Biochemist: The target is a ricin B lectin domain-containing protein from Jaapia argillacea MUCL 33604, possibly a single domain of it: MSNVTGKLQSGTYRIKNVDSGAFATLPDANTGSAVIASKDTDNDDTKWNITLLSSDKYLVANYVFANYAYVGAAPSSGDRVAARSDQYQWVIKETSTKGQYLIYPNNNDSLFWGLVSGTDKTAVKLDSAANDKDKWNFIRAQA

The starting design is a 65-residue minibinder: QSEEEEKKLKEQLRKLLEAVKDGGEEALKRAFNQFIIRHFSGKEPISEKVYEKLNSILQEAIKSQ

How does it sit?

Structural biologist: Every structure and binding effect here is computed rather than measured. Along the binder's second helix, K29 rests on target A66, R30 hydrogen-bonds to the backbone of V64, N33 lies against N49, I36 against T51, and I37 against G11 and N49.

In the binder's next loop, S41 and G42 hydrogen-bond to the backbone of target S10, P45 covers L52, L53 and S54, and I46 pairs backbone to backbone with L52 and S54. From the third helix, E48 hydrogen-bonds to target S55, while Y51 nestles among T51, L53, L59 and Q87 and hydrogen-bonds to Y68.

Biochemist: What does P45->A in the binder's loop do?

Structural biologist: The design ranks about the same, so the start remains the baseline. Alanine keeps proline's contacts with target L52 and L53 but no longer reaches S54. Neither that contact nor the rigid ring seems essential.

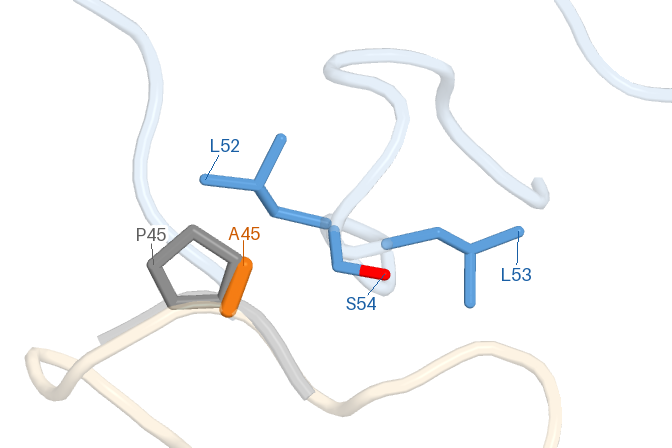
P45->A beside target L52, L53 and S54, with the old side chain gray, the new one orange and target residues blue. In every panel, a dashed line is a polar contact in that particular model; some don't hold up in repeat predictions, and the text doesn't count them.

Biochemist: And I37->L, on the second helix?

Structural biologist: It is expected to reduce affinity sharply and is dropped. Leucine still meets target G11 and N49, and adds S10. Elsewhere, binder K29 and Y51 gain hydrogen bonds to N67 and Q87, but Y51 loses its packing on target T51. Leucine branches farther from the backbone than isoleucine, so it may fit this spot poorly and shift the binder.

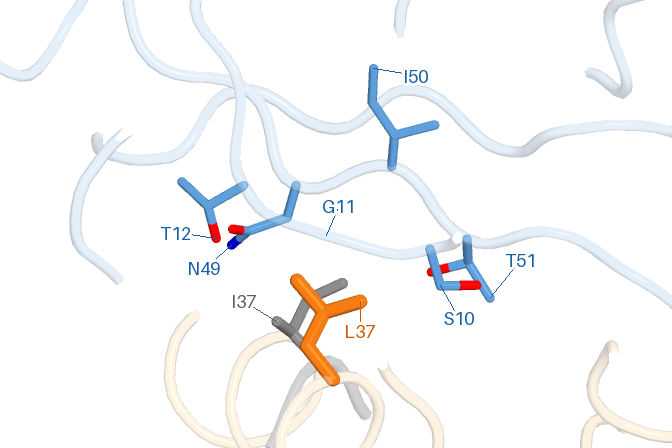
I37->L with target S10, G11, T12, N49, I50 and T51.

Biochemist: How about E52->Q, on the third helix?

Structural biologist: That design comes out ahead in the prediction and becomes the baseline. The glutamate only grazes target Q87, whereas glutamine hydrogen-bonds to it. A neutral amide can donate as well as accept hydrogen bonds, which probably suits the amide opposite.

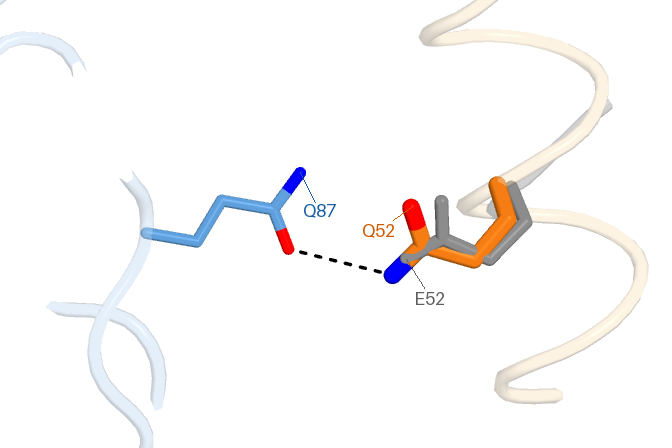
E52->Q with target Q87.

Biochemist: What happens with F40->Y?

Structural biologist: The predicted binding hardly moves, and F40 stays. Both rings, on the second helix, merely brush target S10, and the added hydroxyl finds no partner on the target.

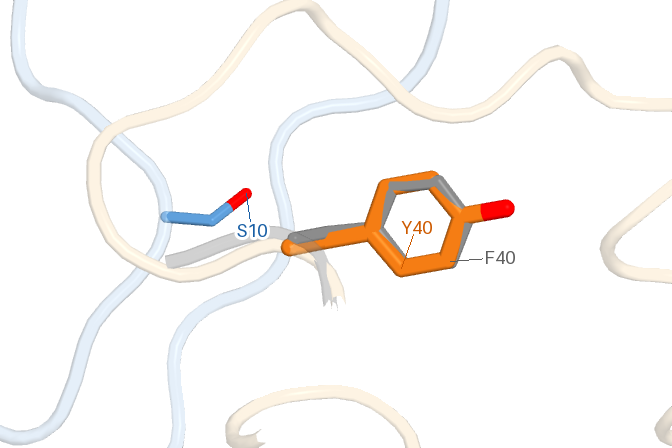
F40->Y with target S10.

Biochemist: And Q34->K, on the same helix?

Structural biologist: The modelled interaction gets weaker, so glutamine is retained. It lies at the fringe of target N49 and Y63, while lysine packs against Y63. That closer contact doesn't explain the loss; a positive charge may be unwelcome here.

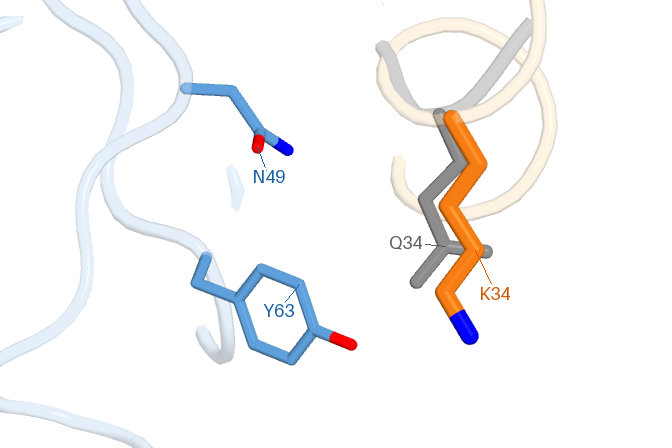
Q34->K with target N49 and Y63.

Biochemist: What about E26->L, earlier in that helix?

Structural biologist: This replacement is expected to help, and it joins Q52 in the baseline. Glutamate scarcely reaches target A29, but leucine settles against F65 in a target loop. Binder R30 also gains packing on V64, and N33 on N49. A nonpolar side chain plausibly covers the aromatic ring better than a charged one that prefers water.

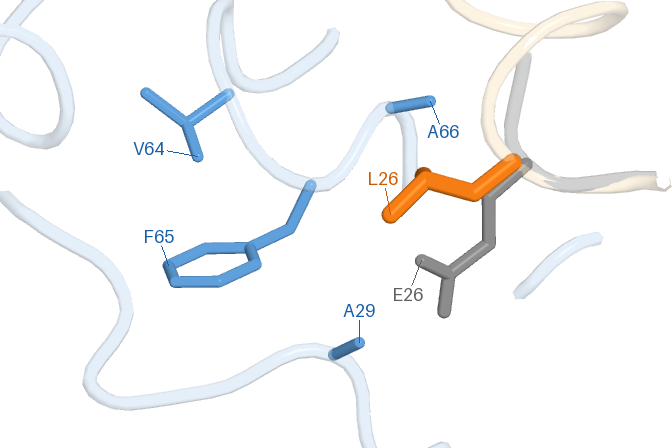
E26->L with target A29, V64, F65 and A66.

Biochemist: How does Q34->M fare?

Structural biologist: It ranks level with the baseline and isn't adopted. In the current model, Q34 both packs against and hydrogen-bonds to target Y63. Methionine keeps the packing and reaches A143, but gives up that bond, and binder R30 loses its bond to the V64 backbone. Gains and losses may cancel.

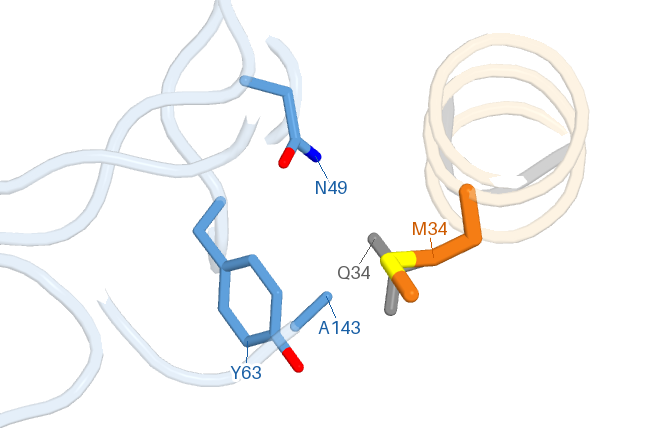
Q34->M with target N49, Y63 and A143.

Biochemist: What of S47->Y, in the loop?

Structural biologist: Predicted affinity is essentially unchanged, so serine stays. It only skims target S54, and tyrosine packs against it. A small polar residue probably offers a large ring little to bury.

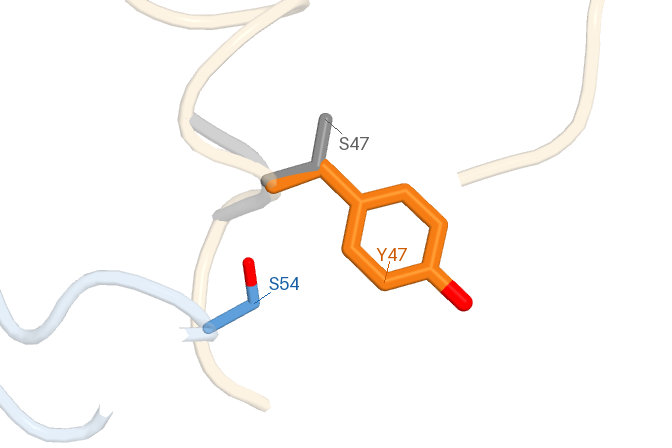
S47->Y with target S54.

Biochemist: And F40->K?

Structural biologist: It is expected to hurt and is set aside. Lysine, like phenylalanine, is barely in reach of target S10, but binder E48 loses its backbone hydrogen bond to S54. Since tyrosine is tolerated, an aromatic ring here may support the binder's own structure around the loop.

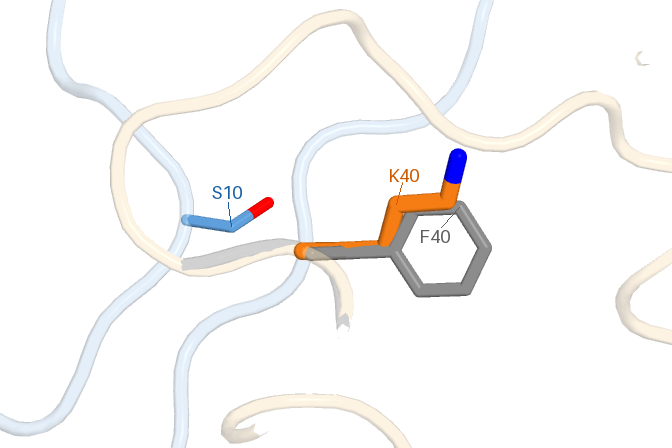
F40->K with target S10.

Biochemist: What does P45->A do now that L26 and Q52 are present?

Structural biologist: Again the prediction is about even, and proline stays. As before, alanine holds on to target L52 and L53 and lets go of S54.

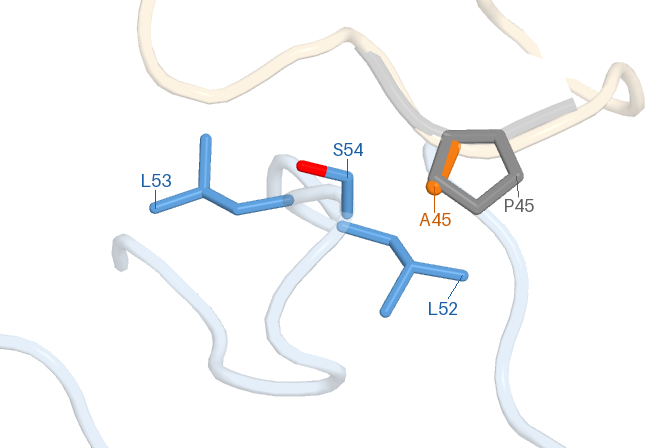
P45->A with target L52, L53 and S54.

Biochemist: How about N33->A, on the second helix?

Structural biologist: That design ranks far lower and is discarded. Alanine still touches target N49, as asparagine does, and binder K29 even gains a hydrogen bond to S85. The contacts don't account for so large a drop. Perhaps a methyl group leaves unfilled the space that the amide occupies.

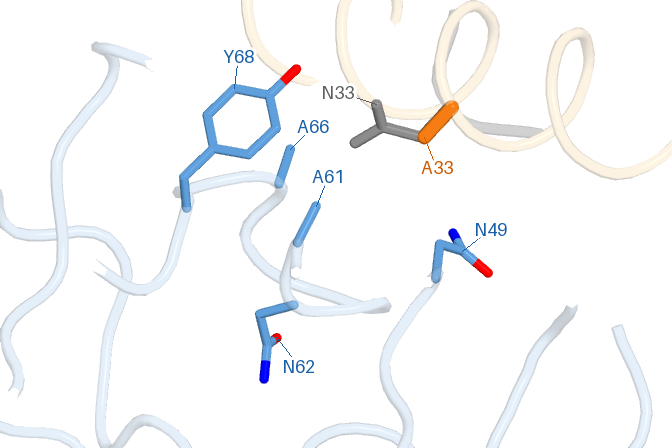
N33->A with target N49, A61, N62, A66 and Y68.

Biochemist: And E48->D, on the third helix?

Structural biologist: There is no real predicted difference, so E48 is kept. Glutamate packs on target L53, bonds through its backbone to S54, and hydrogen-bonds to S55 and Q89. Aspartate loses Q89 but keeps the rest and adds bonds to the backbone and side chains of the S54–S55 loop. The shorter acid apparently compensates with nearer partners.

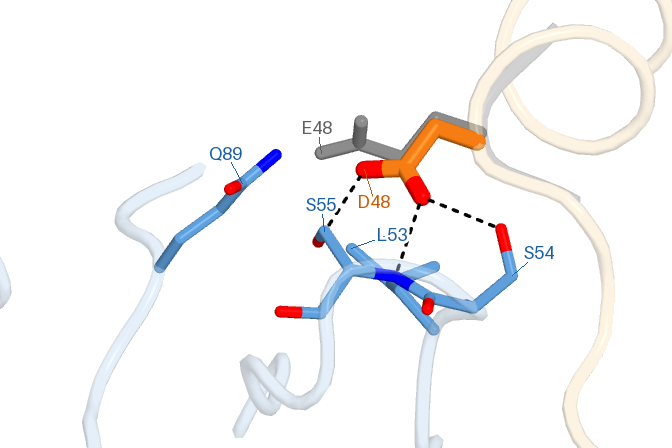
E48->D with target L53, S54, S55 and Q89.

Biochemist: What about E48->K?

Structural biologist: The modelled interaction becomes much weaker, and the baseline stands. Lysine gives up glutamate's packing and hydrogen bonds, only grazing target S54 and Q89. Binder N33 also loses its packing on N49, and Q52 its bond to Q87. This site seems to want a hydrogen-bond acceptor, which either acid supplies and lysine's side chain cannot.

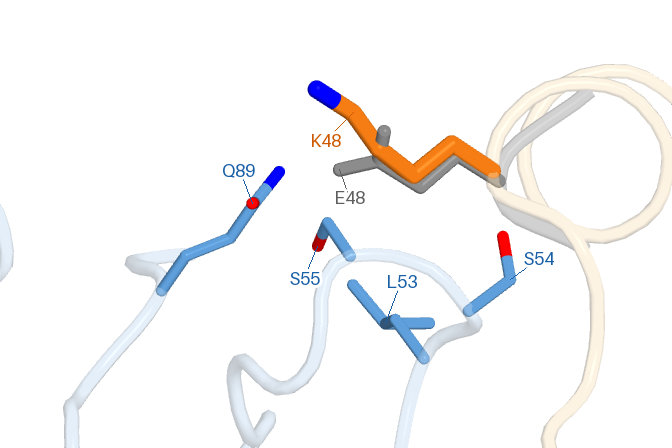
E48->K with target L53, S54, S55 and Q89.

Biochemist: And N55->D, farther along that helix?

Structural biologist: It comes out even in the prediction and isn't carried forward. Asparagine hardly meets target Q87, while aspartate hydrogen-bonds to it. The bond may only repay the cost of drawing a charge away from water.

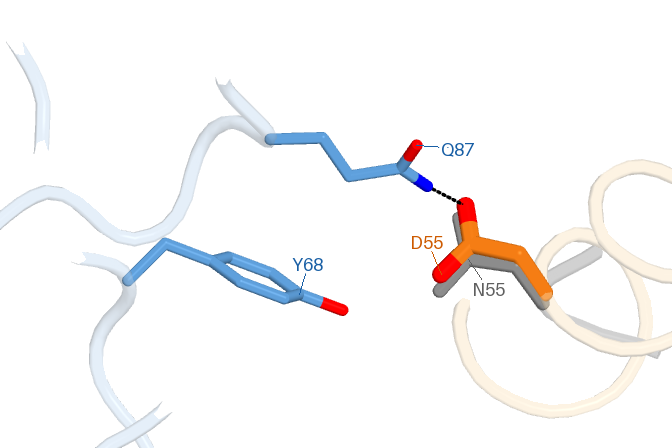
N55->D with target Y68 and Q87.

Biochemist: What does Q34->I do?

Structural biologist: It ranks about the same, leaving Q34 in place. Isoleucine packs on target Y63 without glutamine's hydrogen bond. As with methionine, that bond looks dispensable, which suggests that lysine's difficulty is its charge.

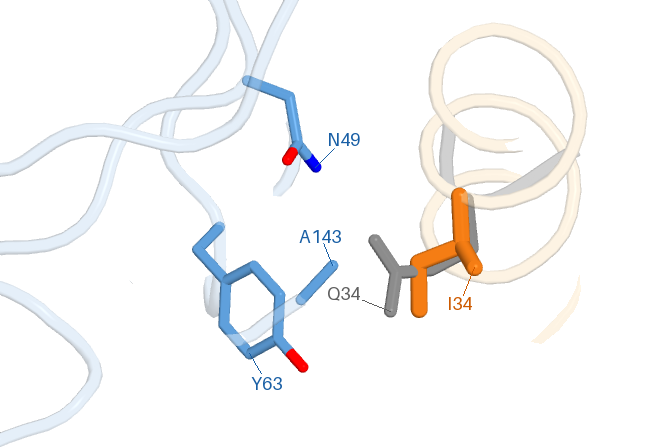
Q34->I with target N49, Y63 and A143.

Biochemist: And N33->D?

Structural biologist: It comes out behind in the prediction, so asparagine stays. Aspartate still lies against target N49, but binder R30 loses its packing on V64, and Q52 its bond to Q87. Aspartate is nearly the same shape but charged, so together with the alanine result this suggests that both size and neutrality matter.

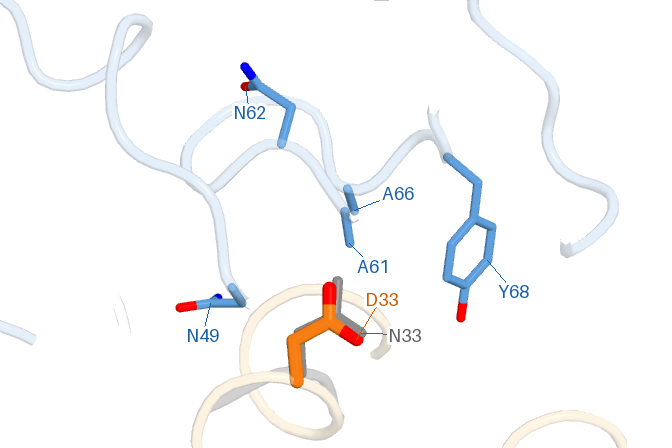
N33->D with target N49, A61, N62, A66 and Y68.

Biochemist: Which design is best overall?

Structural biologist: The one carrying E52->Q and E26->L. It ranks far higher than the start, and its interface is predicted with confidence. Its sequence is: QSEEEEKKLKEQLRKLLEAVKDGGELALKRAFNQFIIRHFSGKEPISEKVYQKLNSILQEAIKSQ

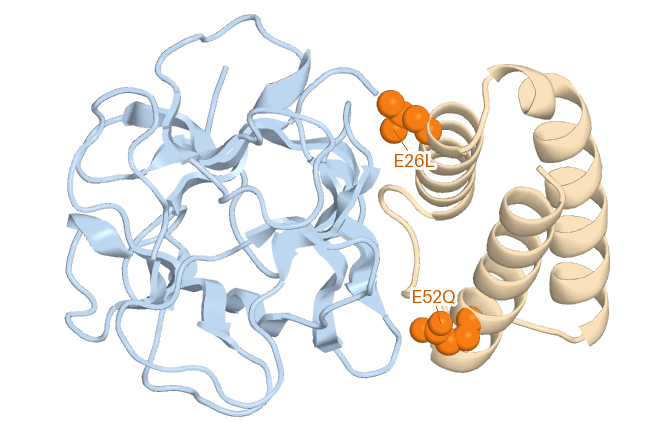
The whole final complex, with the target pale blue, the binder pale orange and the side chains that differ from the start as orange spheres.

Biochemist: So what does this target want from a binder?

Structural biologist: The predictions favor a nonpolar leucine at binder position 26 against target F65, and a neutral glutamine at 52 facing Q87. They favor keeping asparagine at 33 against N49, isoleucine at 37 over G11 and N49, and an acid at 48 beside S54 and S55. Binder K29, R30, I36, Y51 and the loop's S41, G42 and I46 also carry the modelled interface, though no replacement tests them.

There is latitude at binder position 34 among glutamine, methionine and isoleucine, and at 40 between phenylalanine and tyrosine. Alanine at 45, tyrosine at 47 and aspartate at 55 make little predicted difference, so an added contact is no guarantee of a gain. The predictions argue against lysine at 34 or 40 and aspartate at 33, and most strongly against alanine at 33, leucine at 37 and lysine at 48.